# Shaping a minibinder to the surface of IolR

The binder covers a mixed surface on the HTH-type transcriptional regulator IolR from Bacillales. A target helix presents nonpolar side chains beside acidic ones, while a nearby loop and strand offer more nonpolar surface and backbone groups available for hydrogen bonds.

Target sequence: MLKPKRIKQIQDYIMEHNTVSLDELVNVFNVSKNTIRRDIQELVEGGEIKKVYGGVTAVNITTLLSFNDRKTRNRSEKQRIAKAAARYVNDGDIIYIDSGTTTLEMIEYIKHINLTLITSNLDFILGALPYSNLNVISTGGVLERKTKSFASIKNTDLLKAYNINKAFMASTGVSLSSGVTNSSPLESEIKQIVVERSREVFLLVDRCKFGKHALMTYCNLEDIDYLVTDSIPGSDYLQYAKQNDINLVVADE

Starting binder, 63 residues: MTREELIKEFIKQWAYAFEVQFRFWKKKNPEKSDAEIFKMTSKQLADIPDHGPNWFLYMHGLL

Predicted complex (target, then binder):
């Protein structure tokens, strides 16, 4: 594995898991302990991580915040992204909610709106159950236990029949080279149809998803109308968004 | 499931992934030849380090 790619993957892993040991990094990346030490030293010198007893941890840039600001920063990044996306939901909308830990958080912010909700996610359906103002349409199919989502290739024709105002989509990884990606071919086929059938497409991803890719590309970045995230992405993503009329929404604390 | 049956199921799943992705790229790049779309799809699916055979084995409880 090339050093620049390996260092980025190590940084992403630490950002996702916050505090990790050097031995864990050796096992995950299957390289020598000396290689890990050198890569870690570059990241420490860059200010992205710091050394702690027995390992490394992510650096929190916001540690300089005032006492009052700390109360608002206790919200998870996923809750903040979901809240920001929910601001675009209007009474009477027909929306698609993709399966994902970030899209799942939307239920708390849209439960009071009169909506038609199309979803394949079991947890979202259960979360919507108490609220009679939500007209819930399951996509149906076979339950995939690992994703807690229903999927069937034969139900793609049912999705083609829907006219969707707004789709709120998740991703395993987003990059300039691979677009918007996911791991499952069947889910990719479904997501492609949803993107095609939706008037506006919202992509909800946290900072950890940038620069990554999974097996399937289900849409190009230019197919996204709103990119909703928890922090300002790199300058290359900002330039791409401006050039392709993608509305970048950085969620407030 | 025998090893031979598992390999046949892997090939079936990989062919499905290829078909889905080929159709997507063909739709997004109507000016490109089928041969070019085939090459770009093949490169994409082969270049995923944590997917392909390992993804298949994980999904079938073998990893």
């Amino acid at each position: 594995m090339l050093k620049p790619k390996r260092i980025k993957q190590i940084q992403d892993y630490i950002m996702e898991h916050n505090t990790v040991s050097l031995d864990e990094l050796v096992n995950v990346f299957n390289v020598s302990k000396n290689t890990i030490r050198r890569d870690i030293q570059e990241l420490v010198e860059g200010g992205e991580i710091k050394k702690v007893y027995g390992g490394v941890t992510a650096v929190n840039i916001t540690t300089l915040l005032s006492f009052n600001d700390r109360k608002t920063r206790n919200r998870s990044e996923k809750q903040r992204i979901a809240k920001a996306a929910a601001r675009y939901v209007n009474d009477g909308d027909i929306i698609y909610i993709d399966s994902g830990t970030t899209t799942l958080e939307m239920i708390e912010y849209i439960k009071h709106i009169n909506l038609t909700l199309i979803t394949s996610n079991l947890d979202f359906i259960l979360g919507a159950l108490p609220y009679s103002n939500l007209n819930v349409i399951s996509t149906g199919g076979v339950l995939e236990r690992k994703t807690k989502s229903f999927a069937s290739i034969k139900n793609t024709d049912l999705l083609k029949a829907y006219n969707i105002n707004k789709a709120f989509m998740a991703s395993t990884g987003v990059s300039l080279s691979s677009g918007v990606t996911n791991s499952s071919p069947l889910e990719s086929e479904i997501k492609q149809i949803v993107v095609e059938r939706s008037r506006e497409v919202f992509l909800l991803v946290d900072r950890c998803k940038f620069g990554k890719h999974a097996l399937m590309t289900y849409c190009n970045l230019e197919d996204i109308d709103y990119l909703v995230t928890d922090s300002i992405p790199g300058s290359d993503y900002l330039q791409y968004a401006k050039q392709n009329d993608i509305n970048l929404v950085v969620a407030d604390e | 499931m025998t090893r031979e049956e598992l390999i046949k199921e892997f090939i079936k799943q990989w062919a499905y992934a290829f078909e889905v992705q080929f159709r997507f790229w063909k739709k997004k790049n109507p000016e490109k030849s089928d041969a070019e779309i085939f090459k770009m799809t093949s490169k994409q699916l082969a270049d995923i380090p944590d997917h392909g055979p390992n993804w298949f084995l994980y999904m079938h409880g073998l990893l």

All structures here are predicted, and each effect on binding is a judgment drawn from how a computer model rates the interface, not a measurement.

At the start, binder helix 1 lays Y16, A17, V20, Q21, F24 and W25 across the target helix around P185 to Q192 and the strand from M216 to C219. Binder R23, K27 and K28 form salt bridges with target E189, E196 and D223, respectively. Helix 2 meets the target loop at A214 and L215. Each variant is made from, and compared with, the best design so far, called the incumbent.

## 1. What do Y16M, F24Y and Q44F do together?

The calculation strongly disfavors them and finds no reliable placement for the binder. In the incumbent, binder Y16 hydrogen-bonds to target E189, F24 rests against Q192 and the strand, and Q44 bonds to the L215 backbone. Methionine and phenylalanine lack the polar groups behind those bonds, and tyrosine adds a hydroxyl that may fit poorly at position 24. Any of these could contribute.

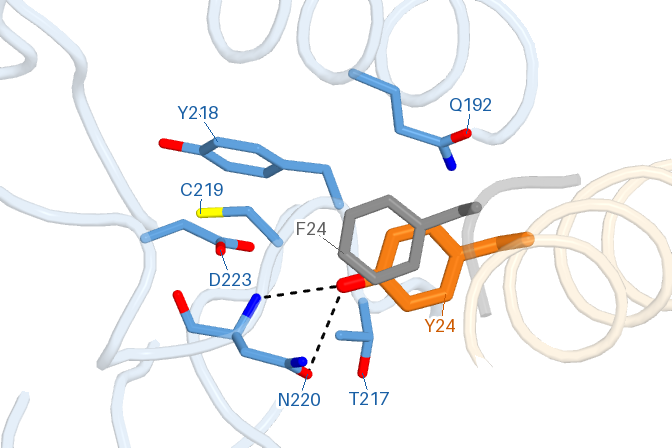
Binder F24Y beside target Q192, T217, Y218 and C219, with the old side chain in gray, the new one in orange and target residues in blue. In every panel, a dashed line is a polar contact in that particular model; the description keeps to bonds found in a majority of the models.

## 2. How do V20F and Q21I fare?

They come out far behind in the prediction, with no dependable bound structure. In helix 1, binder V20 sits against target E189 and M216, and Q21 hydrogen-bonds to the T217 backbone. A ring may crowd the valine's site, while isoleucine cannot supply glutamine's side-chain bond.

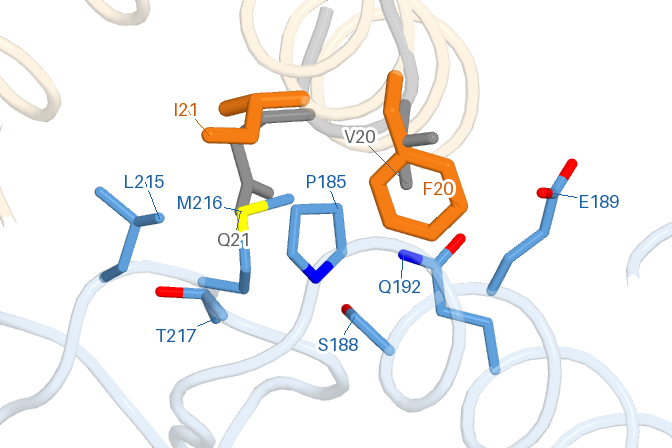
Binder V20F and Q21I, overlaid on the earlier pose, near target E189, M216 and T217.

## 3. What follows from I11E and H51D?

The modelled interaction gets stronger, and this variant becomes the incumbent. Binder position 11, in helix 1, has no lasting contact before or after. In helix 2, H51 grazes target S183, while D51 also brushes T63 and L64. Nearby, binder P49, N54 and W55 gain contacts with target H213, L64 and S183, respectively. Helix 2 may be better seated, though neither mutation can be credited alone.

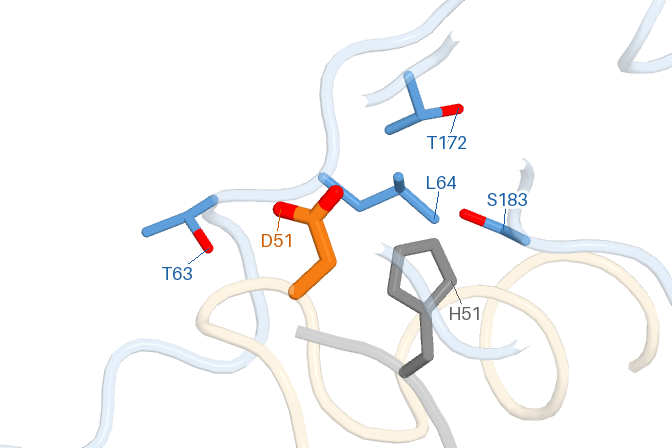
Binder H51D near target T63, L64 and S183, with the old binder overlaid on the new pose.

## 4. What does M59E do alone?

It is disfavored by the calculation and dropped. Binder M59, in helix 2, lies against target E144, and glutamate loses that contact, plausibly because like charges repel. The binder shifts: N54 and W55 lose their new contacts, and Y58 loses its hydrogen bond to the backbone of target K146.

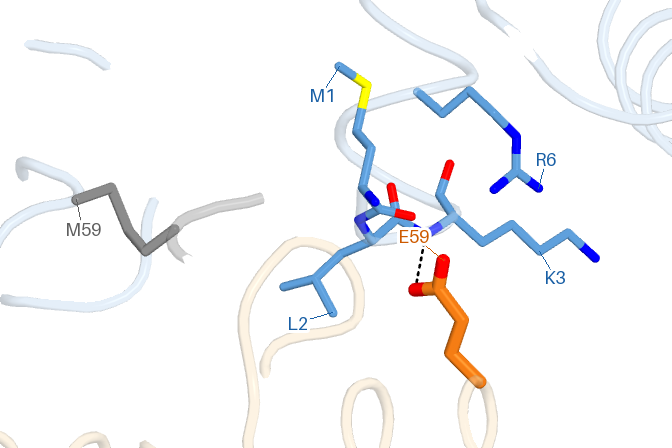
Binder M59E with target M1, L2, K3 and R6, the old binder overlaid on the new pose.

## 5. How do F24E, K28R and D47E compare?

The modelled interaction gets much weaker, leaving the binder's position uncertain. F24E trades a ring resting on target T217, Y218 and C219 for a charge, a likely penalty. The other mutations preserve charge, but their altered reach could disturb binder K28's salt bridge to target D223 or binder D47's backbone hydrogen bond to target H213.

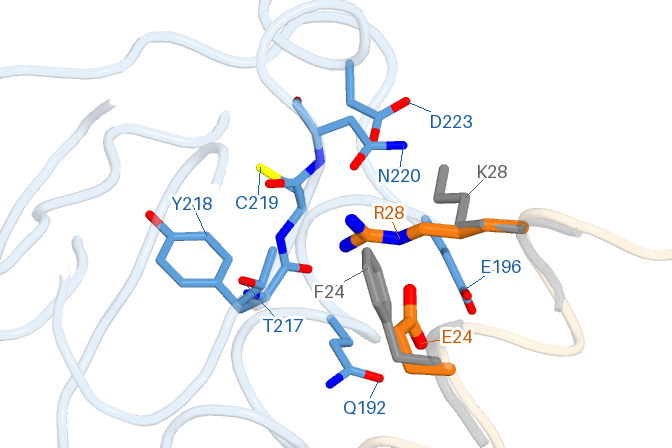
Binder F24E and K28R, overlaid on the earlier pose, near target Q192, Y218, C219 and D223.

## 6. What happens with W25T and Q44Y?

The pair is heavily disfavored by the calculation, and no trustworthy complex emerges. Binder W25, in helix 1, covers target T217, and threonine offers much less surface. In helix 2, a bulky tyrosine may be unable to reproduce Q44's bond to the target L215 backbone.

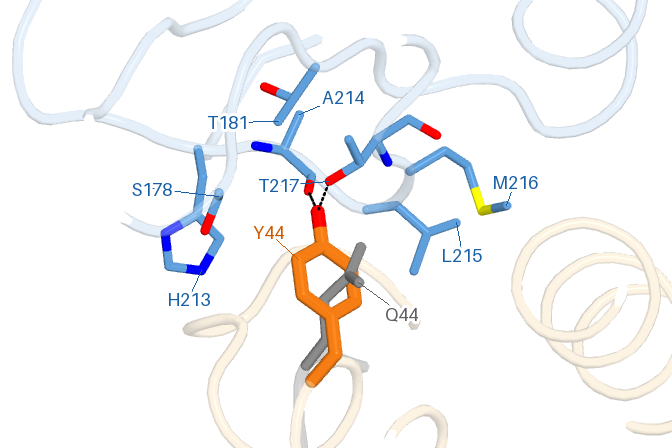
Binder Q44Y near target H213, A214, L215 and T217.

## 7. Where do Y16I and P49K land?

They land behind the incumbent in the prediction. Binder I16 still touches target L186 but gives up tyrosine's contact with P185 and its hydrogen bond to E189, consistent with a shorter side chain lacking a hydroxyl. In helix 2, K49 loses proline's contacts with target H213 and A214. The two effects cannot be separated here.

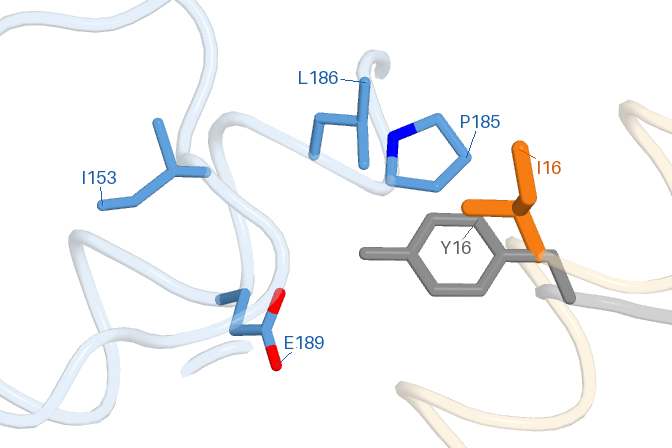
Binder Y16I with target I153, P185, L186 and E189.

## 8. What comes of I48G, D51G and G52F?

This helix 2 variant comes out ahead in the prediction and is carried forward. Binder F52 reaches target L215, where glycine makes no lasting contact. G48 loses a light touch on target H213, and G51 only grazes L215.

The binder also shifts. D50 meets target H213 and W55 bonds to the S183 backbone, while A17, P49 and N54 lose contacts. Covering leucine with an aromatic ring is a plausible gain, although the mutations are judged together.

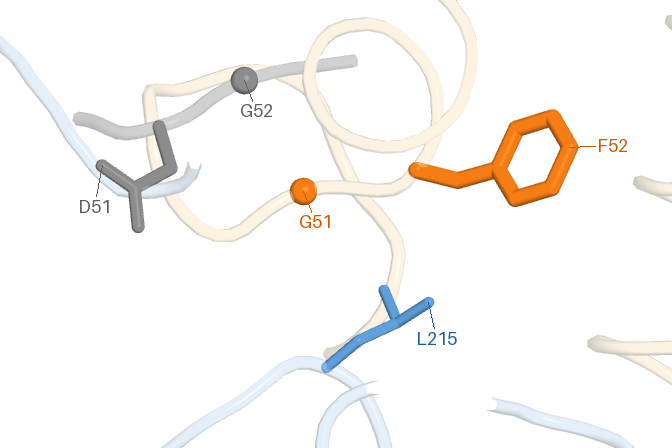
Binder D51G and G52F beside target L215, with the old binder overlaid on the new pose.

## 9. What is the effect of A17E, V20D and Y58I?

The prediction puts them far behind and cannot place the binder reliably. Binder A17 faces target P185, and V20 faces M216 and E189. Acids here would probably be partly buried close to a negative charge. Y58I, in helix 2, also removes a ring that lightly touches target K146.

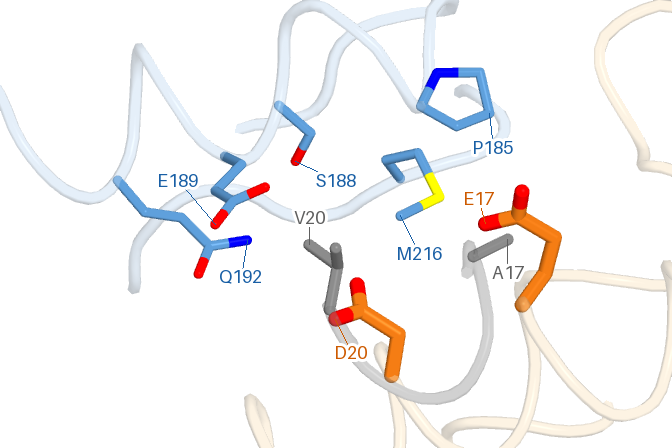
Binder V20D and A17E near target P185, E189 and M216.

## 10. How do N29H, G51D and P53V perform?

The calculation favors them, making this the new incumbent. Aspartate returns to binder position 51, now hydrogen-bonding to target S183 and the L215 backbone while nestling against A214. Its short carboxylate suits hydroxyl and backbone donors, which may explain the gain.

Binder positions 29, in the loop, and 53, in helix 2, stay off the target but could act indirectly. P49 replaces D50 against target H213, and W55 loses its backbone bond to S183.

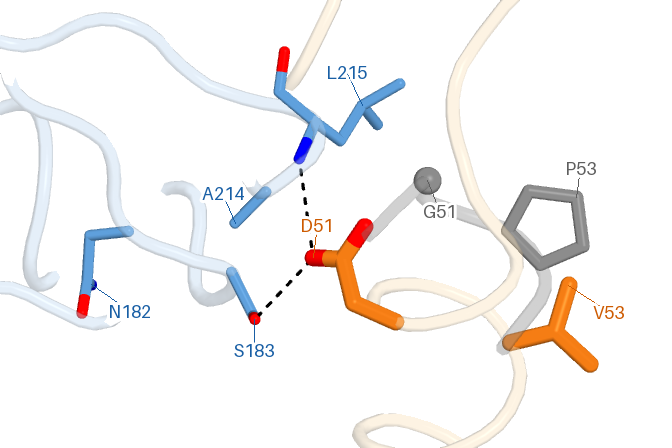
Binder G51D and P53V with target S183, A214 and L215, the old binder overlaid on the new pose.

## 11. What do Y16V, V20F and Y58E produce?

The modelled interaction becomes far weaker despite new contacts. Binder F20 reaches target S188, Q192 and Y218, and E58 forms a salt bridge with K146. However, V16 touches only target I153, abandoning P185, L186 and E189. The binder shifts, breaking the salt bridges of R23 and K28 and separating F24 from target Q192. Local gains apparently cannot offset unseating helix 1.

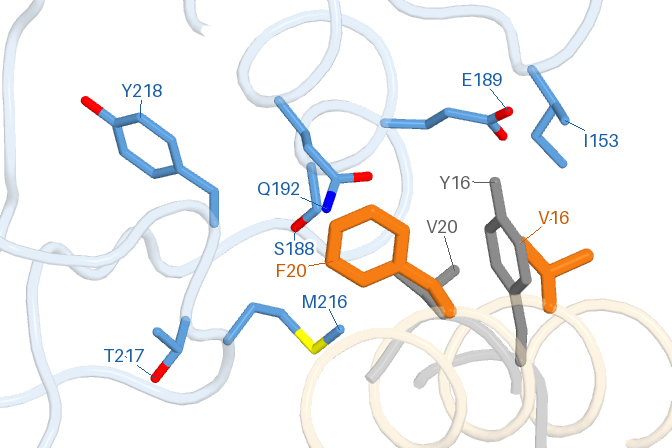
Binder V20F and Y16V with target I153, E189, Q192, M216 and Y218.

## 12. What does F52D do by itself?

It falls behind in the prediction. Binder F52 lies against target P185 and L215. In a shifted pose, D52 bonds to S183 and the L215 backbone but leaves P185, and binder W55 loses its hold on S183 and P185. This single mutation supports keeping the ring, probably for its nonpolar cover and its help in positioning W55.

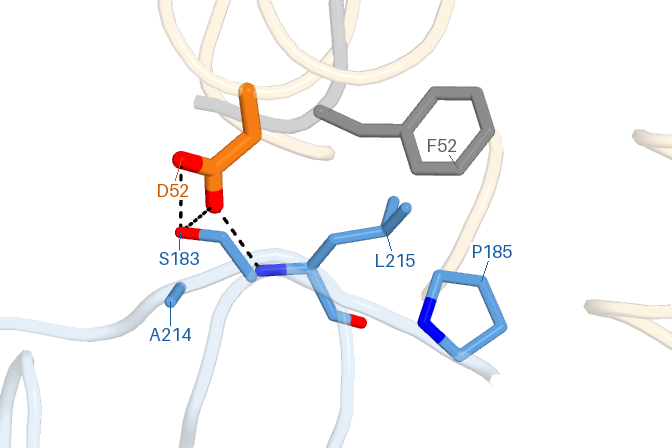
Binder F52D with target S183, P185, A214 and L215.

## 13. How does Y58L paired with M59E fare?

The pair is disfavored by the calculation. Near the end of helix 2, binder Y58 leans on target K146, and M59 on both E144 and K146. Neither replacement keeps these contacts, and a new one between binder D50 and target A214 apparently does not compensate. Since M59E is also disfavored alone, the cost of Y58L is unclear.

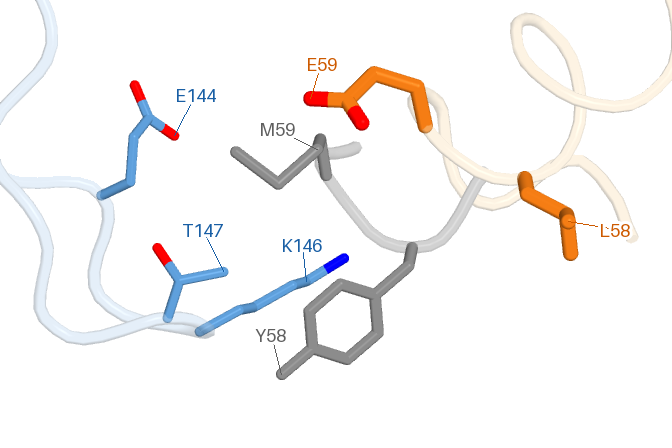
Binder M59E and Y58L near target E144, K146 and T147.

## 14. What about H29N, D51H and V53P?

The modelled interaction weakens. Binder H51 merely skims target L215, losing aspartate's hydrogen bonds, although D50 gains contact with A214 and W55 bonds to the S183 backbone. Positions 29 and 53 still do not engage the target. This again points to D51 without isolating it.

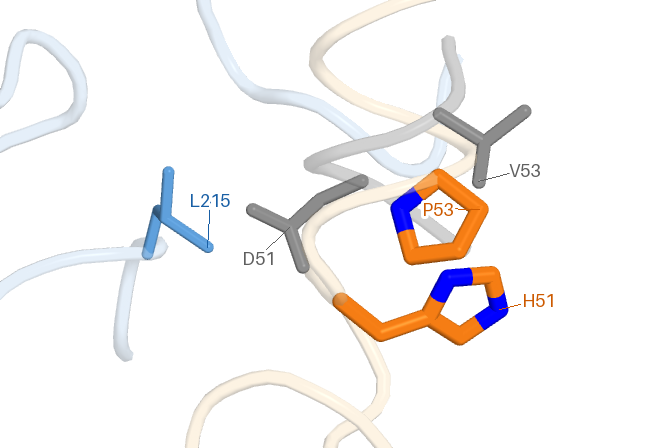
Binder D51H and V53P with target L215, the old binder overlaid on the new pose.

## 15. What results from A17Y, W25Y and K28Q?

They trail far behind in the prediction, with no credible docking. Binder A17 fits against target P185 and M216, where tyrosine probably lacks room. W25Y shrinks the ring over target T217, and K28Q removes the charge that pairs with D223. All three could unsettle helix 1.

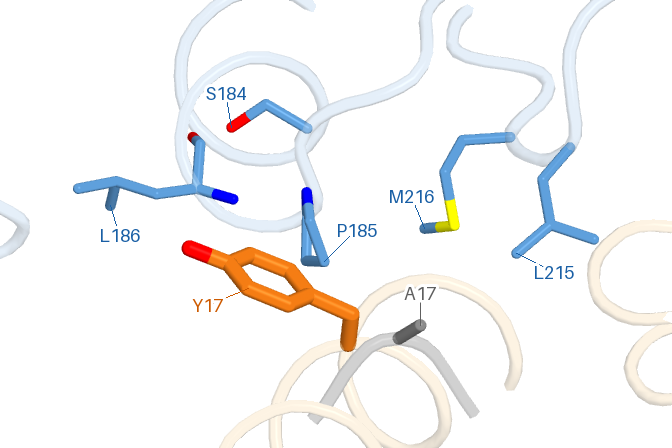
Binder A17Y, overlaid on the earlier pose, near target P185, L186 and M216.

## 16. What does P49F do alone?

It is favored by the calculation and kept. Binder P49 touches target H213 and A214, whereas F49 has no persistent partner, so the contacts do not explain the gain. Removing proline might ease the backbone of helix 2. Variant 7 also removes it and falls behind, but carries Y16I as well.

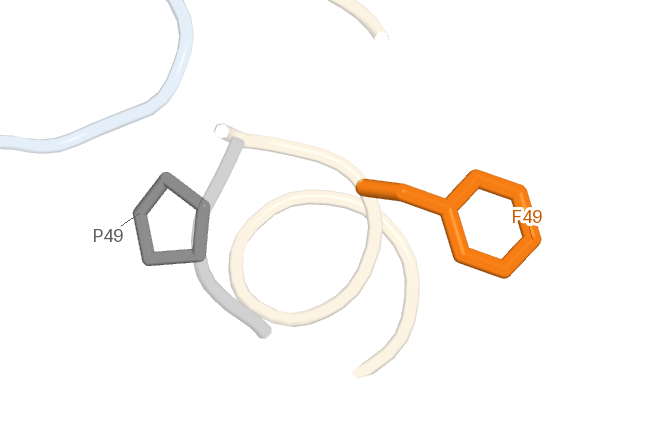
Binder P49F, with the old binder overlaid on the new pose and no target residue near enough to draw.

## What does this target want from a binder?

Variant 16 is the best design overall, far ahead of the start in the prediction and with a confidently modelled interface. It carries I11E, N29H, I48G, P49F, H51D, G52F and P53V.

Final sequence: MTREELIKEFEKQWAYAFEVQFRFWKKKHPEKSDAEIFKMTSKQLADGFDDFVNWFLYMHGLL

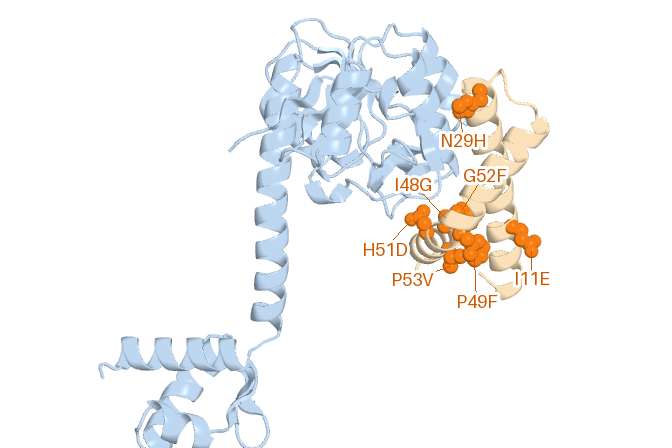
The whole final complex, with the target in pale blue, the binder in pale orange and side chains that differ from the start as orange spheres.

On binder helix 1, the predictions favor the original contact face. That means small residues at 17 and 20 against target M216, aromatic rings at 24 and 25 over the strand, and hydrogen bonds from Y16 to target E189 and Q21 to the T217 backbone. Positive charges at 23, 27 and 28 match the target's acids. These preferences rest on contacts and combined mutations, so their individual weights are uncertain.

On helix 2, the predictions favor Q44 and D51 as partners for the target L215 backbone, with D51 also bonding to S183. Aromatic F52 and W55 cover the area around target P185, while Y58 and M59 rest on K146. Single mutations support phenylalanine over proline at 49, phenylalanine over aspartate at 52, and methionine over glutamate at 59.

The calculations argue against acids at binder positions 52 and 59. Less directly, they discourage bulk or negative charge at 17 and 20, an acid at 24, rings at 44, and loss of the tyrosine at 16.